# Reshaping a nanobody against Thermotoga maritima glucokinase

The starting design is a 123-residue nanobody with no reliably predicted position on its target, glucokinase from Thermotoga maritima. All structures and binding outcomes here are computed estimates, and none has been measured.

Target sequence: MPKLKLIGVDLGGTTFSVGLVSEDGKILKKVTRDTLVENGKEDVIRRIAETILEVSDGEEAPYVGIGSPGSIDRENGIVRFSPNFPDWHNVPLTDELAKRTGKKVFLENDANAFVLGEKWFGAGRGHDHIVALTLGTGIGGGVVTHGYLLTGRDGIGAELGHVVVEPNGPMCNCGTRGCLEAVASATAIRRFLREGYKKYHSSLVYKLAGSPEKADAKHLFDAARQGDRFALMIRDRVVDALARAVAGYIHIFNPEIVIIGGGISRAGEILFGPLREKVVDYIMPSFVGTYEVVASPLVEDAGILGAASIIKERIGG

Starting nanobody: EVQLVESGGGLVQPGGSLRLSCAASGFTFSWYDMYWVRQAPGKGLEWVSEISWDSGYTKYPDSVKGRFTISRDNAKNTLYLQMNSLRPEDTAVYYCARESYDESSGEYTFDYRGQGTLVTVSS

Here is the predicted structure of the unmutated complex.
């Protein structure tokens, strides 16, 4: 029997991408378009539907998975609200797309889609107990336990980026202080580098970046590899924050694997070596040797693959 | 809670020495530059010394340079000030402070929390 193709939609505030994905996770075709939120929700939905039909033309692809930012009702396929889509209030996204495409459409939050992508196509394959983090502008997370996505009572569980790791630490956009996101995100790193320039302008970080305004995580880790003392200090702060959070997840979820994706994960062993060592400092001895901490293999494809994996999760396989 | 607890003050004659200590808790001490500041009776706060997180540099105003030495022990979360050749004008309440950055002004500020330790220099 011919194997069905999967359609993954990675919905963002600036762009959306639609991918045709083989059952084993190869992206066969990909189209990216501007979201154009300012044109209104009907235009956005229409353009997503047109792109789905374009990508799947001539293919047996009856199912669509959508990863969306914001608060969702996954049972009914509704986007309750999203900061990326200010005019979207209880939008019946899956029904609207089903009408326009003739396909069955499934919806999930984008961070939860990430852990599903790892489960079905990434480093989580063959594991029933997975913790995943994506380290980007913010920090998203997701959990699979006993083979199932953890969603919590109201569907909003697993906000892993908002565990407090630095009491009295930096202000987080969520309104509290010292969240993992406020210390270990790309945004947090840029802030530390801008704040440090006045006193540490001779650091290699700023020479590599060309200016404090352009200094980011790439420059930080490149300078840290070369032994820059200021870069190593910030790297150590990021590592400590991640280690405290990961130790907490290990204690709570007893995972087989902790997967870290997003742009910061591209740092490699300058990040992961010290992280693995530091996690041991924060866990009970009974957990030593029970988990692995790895970089996500999905890289740029994580959004589309995460979205496509929603189909595999909902259909049972 | 960030806590900074100063000790080691007392009464000393001109030309004498004292060593101040500051015990830090509630934050990761080794990630912050630290200061000593003082407040003489009826006067405002005066910066007295600065040390970087790794002790890689220290800084002093001319009024204390050569007489005072700041140091830190990151393993013990403790900041020190060795004060030698003390003068009556060094009489003040001494505070340790954590570096804080004010985004709106672009200025570093002194985040001090303790009651300080009184140093009195008189014959």
């Amino acid at each position: 029997m011919p194997k069905l193709k999967l359609i993954g939609v990675d919905l963002g505030g600036t762009t959306f991408s639609v991918g045709l994905v083989s059952e084993d996770g190869k992206i066969l075709k990909k189209v990216t378009r501007d979201t154009l939120v300012e044109n209104g929700k009907e235009d956005v939905i229409r353009r997503i539907a047109e792109t789905i039909l374009e990508v799947s033309d001539g293919e047996e692809a009856p199912y669509v998975g959508i990863g969306s930012p914001g608060s969702i009702d996954r049972e009914n396929g509704i986007v309750r609200f999203s900061p990326n889509f200010p005019d979207w209030h209880n939008v019946p996204l899956t029904d609207e797309l089903a009408k326009r495409t003739g396909k069955k459409v499934f919806l999930e939050n984008d961070a939860n889609a990430f852990v599903l992508g790892e489960k079905w196509f990434g480093a989580g394959r063959g594991h029933d107990h997975i913790v995943a983090l994506t380290l980007g502008t913010g920090i998203g997370g997701g959990v699979v336990t006993h083979g199932y996505l953890l969603t919590g009572r109201d569907g909003i569980g697993a906000e892993l980026g908002h565990v407090v790791v630095e009491p009295n630490g930096p202000m987080c956009n969520c309104g509290t202080r010292g969240c993992l996101e406020a210390v270990a995100s790309a945004t947090a790193i840029r802030r530390f580098l801008r704040e440090g320039y006045k006193k540490y302008h001779s650091s290699l970080v700023y020479k590599l970046a060309g200016s404090p305004e352009k200094a980011d995580a790439k420059h930080l880790f490149d300078a840290a590899r070369q032994g820059d003392r200021f870069a190593l200090m910030i790297r150590d702060r990021v590592v400590d924050a991640l280690a405290r959070a990961v130790a907490g997840y290990i204690h709570i979820f007893n995972p087989e694997i902790v997967i870290i994706g997003g742009g910061i994960s591209r740092a490699g062993e300058i990040l992961f070596g010290p992280l693995r060592e530091k996690v041991v400092d924060y866990i009970m001895p009974s957990f030593v040797g029970t988990y692995e901490v790895v970089a996500s293999p999905l890289v740029e494809d994580a959004g589309i693959l995460g979205a496509a994996s929603i189909i595999k999760e909902r259909i049972g396989g | 809670e960030v806590q900074l607890v100063e000790s080691g003050g007392g009464l000393v004659q001109p030309g004498g020495s004292l060593r101040l200590s500051c015990a830090a808790s509630g934050f990761t001490f080794s990630w912050y530059d630290m200061y000593w500041v003082r407040q003489a009776p009826g006067k405002g706060l005066e910066w007295v010394s600065e040390i970087s997180w790794d002790s890689g540099y220290t800084k002093y105003p001319d009024s204390v340079k050569g007489r005072f030495t700041i140091s830190r022990d990151n393993a013990k979360n403790t900041l020190y000030l060795q004060m030698n050749s003390l003068r009556p004008e060094d009489t003040a309440v001494y505070y340790c402070a954590r570096e804080s950055y004010d985004e709106s002004s672009g200025e570093y500020t002194f985040d001090y929390r303790g009651q300080g330790t009184l140093v009195t220099v008189s014959s």

Numbering runs sequentially along each chain, without an antibody numbering scheme. Each round makes replacements in the parent sequence, meaning the best design so far.

## Across the binding loops

In round 1, for W31H/D54Y/G106W, predicted binding stays as poor as before. These replacements change one residue in each binding loop (CDR1, CDR2 and CDR3), but neither version settles into a dependable pose, so there are no contacts to interpret. The starting design remains the parent.

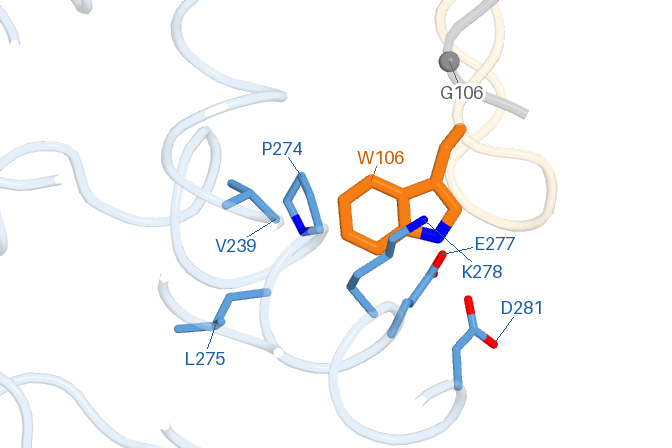
G106W near target Val239, Pro274, Leu275, Glu277, Lys278 and Asp281, with the old binder overlaid on the new pose, the old side chain gray, the new one orange and target residues blue. Throughout, dashed lines are the polar contacts of just the one model drawn; the text follows the consensus of the predictions, so the two can differ.

In round 2, the complex bearing S30R/W53L/S100D is predicted to be far tighter than with the parent sequence. The nanobody now has a defined site. Its Arg30, in CDR1, forms a salt bridge with target Asp240, although it also lies near the positive target Arg244. Leu53 in CDR2 rests against target Met233, a natural hydrophobic pairing, while Asp100 in CDR3 finds no consistent partner. The first two plausibly anchor the pose, but their effects cannot be separated. All three carry forward.

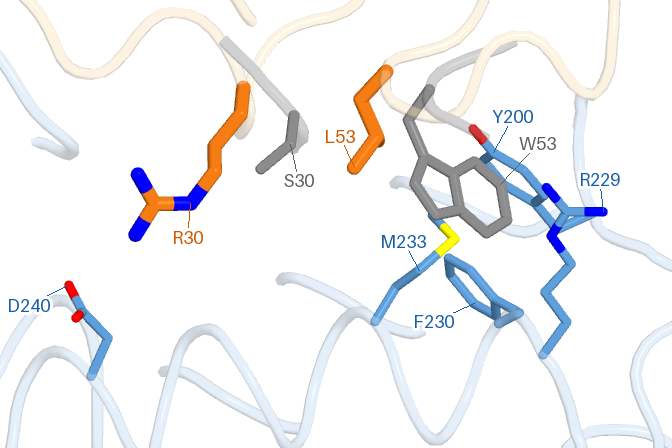
W53L and S30R with target Tyr200, Arg229, Phe230, Met233 and Asp240.

## Around target Met233

The outcome of L53I/Y57E/E103Y in round 3 is a predicted loss of binding. Ile53 keeps the contact with target Met233. In CDR2, position 57 trades packing against target Lys199 for a salt bridge with target Arg229. In CDR3, Tyr103 still lies against target Arg191 and replaces a like-charge approach to target Glu195 with packing and a hydrogen bond, but gives up the salt bridge to target Arg194.

Elsewhere, binder Tyr35 gains a hydrogen bond to target Lys199, while binder Arg30 loses both its bridge to Asp240 and its proximity to Arg244. The lost attractions may outweigh the gains, and the parent stays.

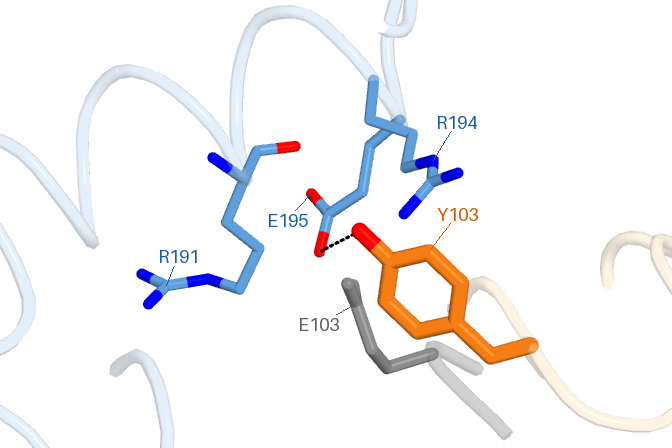
E103Y beside target Arg191, Arg194 and Glu195, with the old binder overlaid on the new pose.

For L53I/D100W in round 4, predicted binding is steady. Ile53 meets target Met233 as leucine does, and Trp100 lies against target Arg177, where aspartate had no lasting contact. Binder Arg30 is no longer close to target Arg244, but binder Glu103 loses its bridge to target Arg194. Neither replacement is kept, though the result suggests that Ile53 alone does not explain the previous loss.

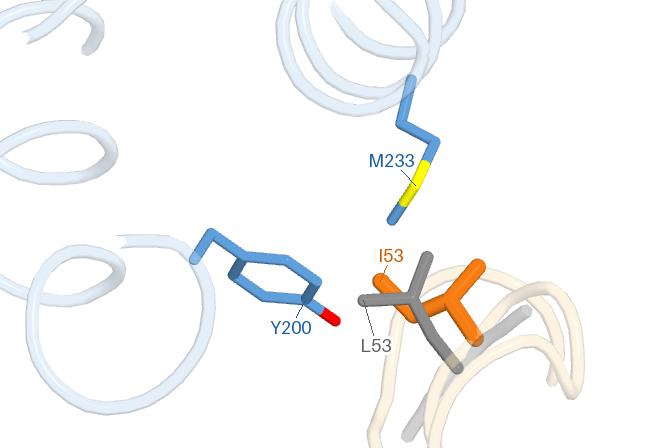
L53I beside target Tyr200 and Met233.

In round 5, the complex bearing T28I/L53H is predicted to be far looser. In CDR1, Thr28 only grazes target Glu166 and Pro167, whereas Ile28 packs against Glu166. His53 touches target Tyr200 as well as Met233, and binder Tyr32 gains hydrogen bonds to target Glu166 and Arg237. These added contacts do not explain the drop. A polar ring may fit poorly beside Met233, but that is an inference. Both replacements are dropped.

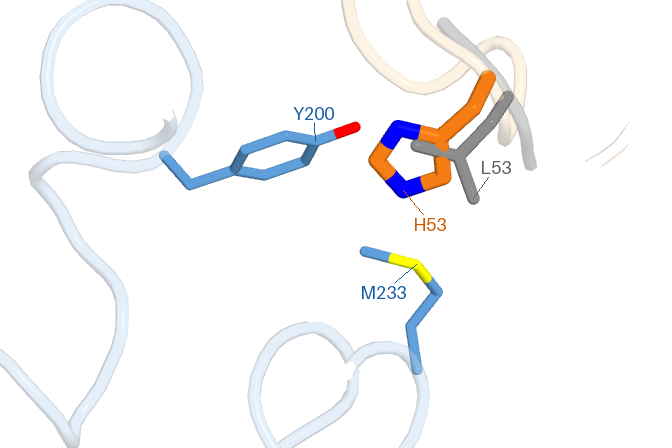
L53H beside target Tyr200 and Met233.

## CDR1 and CDR2

The outcome of T28I/L53T/K59E in round 6 is a predicted gain in binding. Ile28 packs against both target Glu166 and Pro167, which threonine only brushes, while the smaller Thr53 nearly loses touch with target Met233. Position 59, in CDR2, has no stable contact with either charge. Binder Tyr32 again gains hydrogen bonds to target Glu166 and Arg237, and binder Tyr35 gains one to target Lys199.

This becomes the parent sequence. Since round 5 also contains Ile28, the difference between them lies at positions 53 and 59.

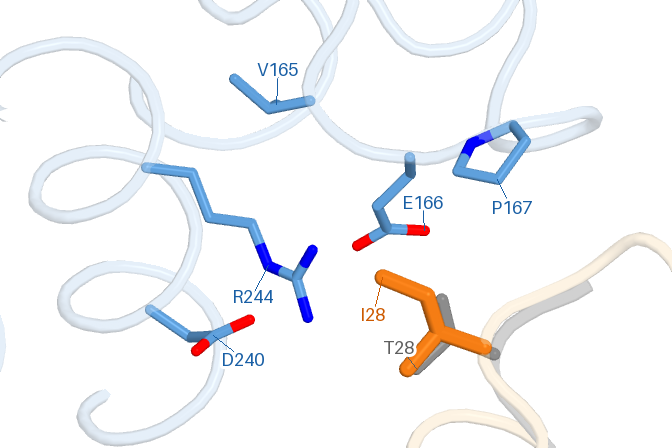
T28I among target Val165, Glu166, Pro167, Asp240 and Arg244.

For E59K alone in round 7, predicted binding is slightly lower. Neither side chain holds a target contact, and binder Thr53 actually sits more firmly against target Met233, so contacts do not account for the dip. Glutamate may be mildly preferable because this target face is rich in lysine and arginine. Glu59 stays.

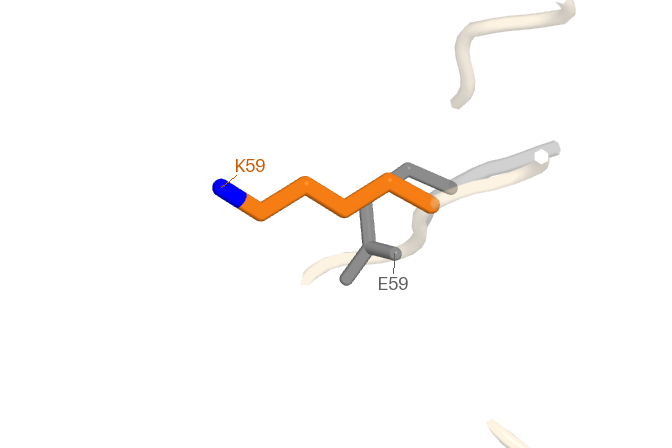
E59K, with no target residue near enough to be drawn.

In round 8, the complex bearing I28V/T53L is expected to be looser than with the parent. Valine, one carbon smaller, keeps the contact with target Glu166 but loses Pro167, while Leu53 restores packing against target Met233. Reaching the nonpolar proline ring may matter, which would also fit round 5, but neither replacement is tested alone. The parent is unchanged.

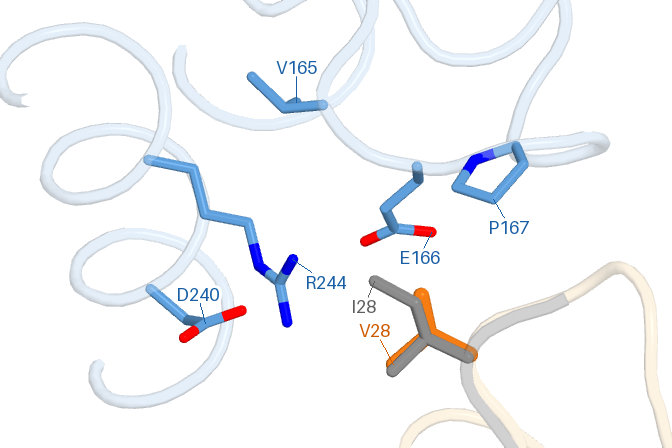
I28V among target Val165, Glu166, Pro167, Asp240 and Arg244.

The outcome of Y32E/E50W in round 9 is a large predicted loss of binding, with no dependable pose remaining. In the parent, Tyr32 in CDR1 hydrogen-bonds to target Glu166 and Arg237, and Glu50 in CDR2 forms a salt bridge with target Lys199. Glu32 would bring a shorter, negative side chain toward Glu166, and Trp50 would put neutral bulk where the lysine had a countercharge. Either could be responsible, and neither is kept.

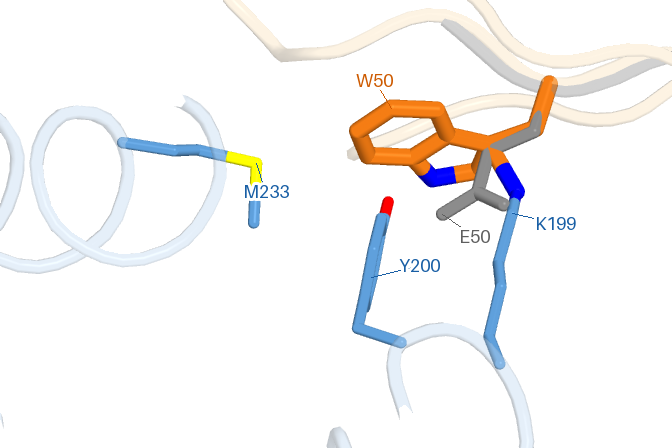
E50W near target Lys199, Tyr200 and Met233, with the old binder overlaid on the new pose.

## CDR3 and the surface around target Lys199

For T53M/S105T/Y112V in round 10, predicted binding is higher. Met53 turns threonine's glancing contact with target Met233 into packing, perhaps because its flexible nonpolar chain adapts well there. In CDR3, position 105 has no steady partner before or after, and Val112 gives up tyrosine's faint contact with target Arg177. Binder Tyr108 gains packing against target Lys199, while binder Asp100 loses a salt bridge that it makes to Arg177 in the parent. All three replacements carry forward, with no way to assign individual credit yet.

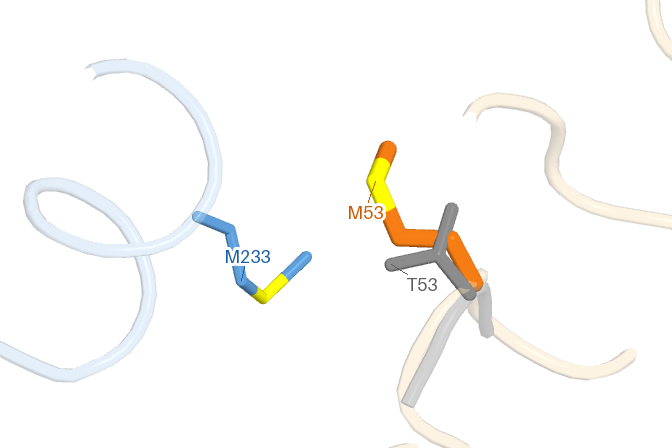
T53M beside target Met233.

In round 11, the complex bearing T105S/V112H is predicted to be about as tight as with the parent. Neither position engages the target in either version. Binder Asp33 loses a hydrogen bond to target Tyr200, and binder Tyr108 loses its packing against target Lys199, at little apparent cost. The parent stays. This tolerance at 105 and 112 points indirectly toward Met53 as the source of the preceding gain.

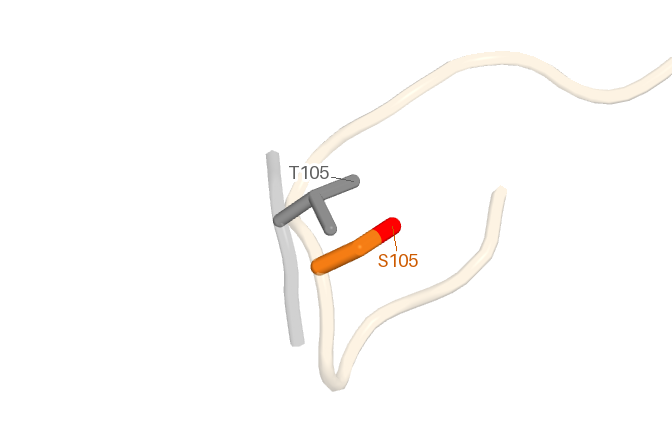
T105S, with no target residue near enough to be drawn.

The outcome of E103Q in round 12 is no real change in predicted binding. In this parent, Glu103 only brushes target Arg191, and the neutral Gln103 only brushes target Arg194. Binder Tyr57 and Tyr108 both stop packing against target Lys199. The charge at 103 appears dispensable in this pose, but the replacement offers no advantage and is not kept.

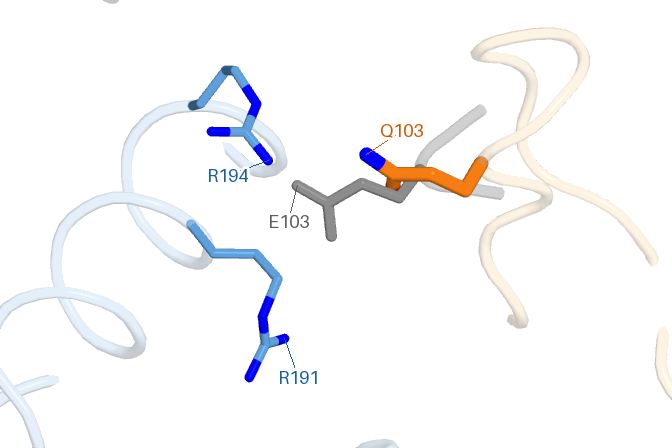
E103Q near target Arg191 and Arg194.

For Y101R/S104E/V112Y in round 13, all in CDR3, modelled binding holds steady. Arg101 lies against target Glu195 as tyrosine does, without forming a salt bridge, and position 104 remains unengaged. Unlike valine, Tyr112 packs against and hydrogen-bonds to target Arg177.

Binder Asp33, Glu50 and Met53 gain contacts with target Lys199, Lys198 and Tyr200, respectively. Meanwhile, binder Trp31 loses packing against target Asp240, and binder Asp33 and Tyr108 lose their hydrogen bonds to target Tyr200 and the Glu195 backbone. The changes seem to cancel, and the parent stays.

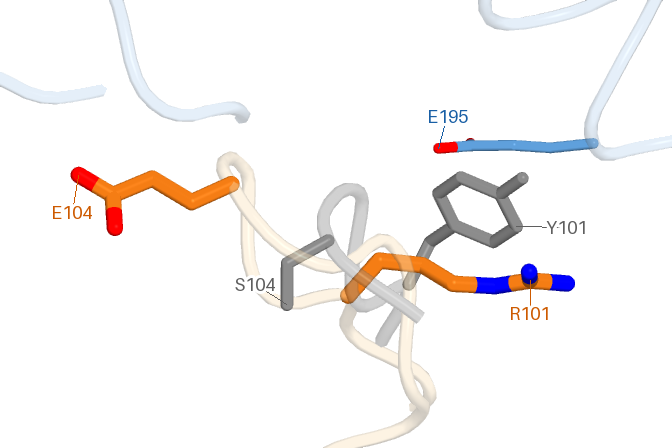
Y101R and S104E with target Glu195.

In round 14, the complex bearing D33E is predicted to be looser. In CDR1, Asp33 forms a salt bridge with target Lys199 and a hydrogen bond with target Tyr200. Glu33 keeps both and adds packing against the lysine. However, binder Ser52 loses its packing against Tyr200, and binder Tyr108 leaves target Lys198 and swaps its hydrogen bond from the backbone of target Glu195 to the side chain. The extra methylene probably nudges these neighbors out of place, so Asp33 is retained.

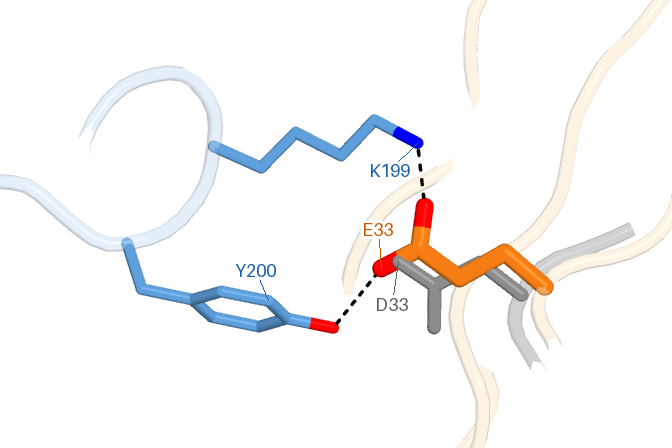
D33E beside target Lys199 and Tyr200.

## The whole interface

The best design comes from round 10 and carries T28I/S30R/W53M/K59E/S100D/S105T/Y112V relative to the start. Its predicted binding is far better, and its interface is modelled with moderate confidence.

Final nanobody: EVQLVESGGGLVQPGGSLRLSCAASGFIFRWYDMYWVRQAPGKGLEWVSEISMDSGYTEYPDSVKGRFTISRDNAKNTLYLQMNSLRPEDTAVYYCAREDYDESTGEYTFDVRGQGTLVTVSS

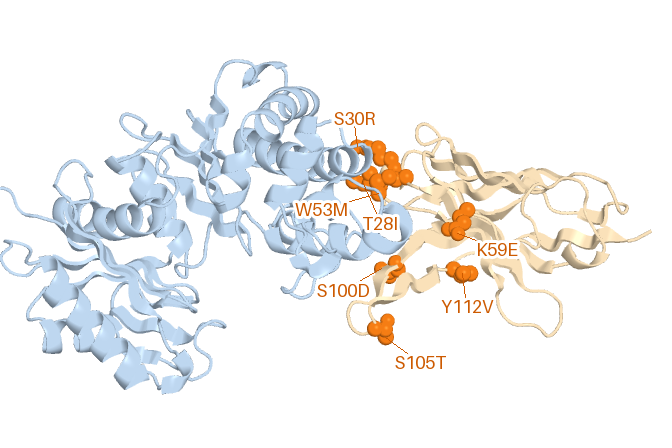
The final complex, with the target pale blue, the binder pale orange and side chains that differ from the start shown as orange spheres.

The predictions favor a binder whose CDR1 links the target's loop at Glu166 to its helix at Asp240. That means isoleucine at 28 reaching target Pro167, arginine at 30 pairing with Asp240, tryptophan at 31 lying along that helix, and tyrosine at 32 bridging target Glu166 and Arg237.

They also favor acidic partners for the target's positive residues: binder Asp33, Glu50 and Glu99 around Lys199, Asp54 at Arg229, and Glu107 at Lys198. Methionine at binder position 53 suits target Met233, while binder Tyr101 and Tyr108 cover target Glu195. Binder positions 104, 105 and 112 look permissive, and glutamate is slightly preferred to lysine at 59.

The predictions argue against lengthening binder Asp33 or replacing Tyr32 and Glu50 together. Less certainly, they disfavor histidine at 53, valine at 28 and changes that break the Arg30 salt bridge. An added contact is not enough to raise predicted binding here, so check what it does to the surrounding ones.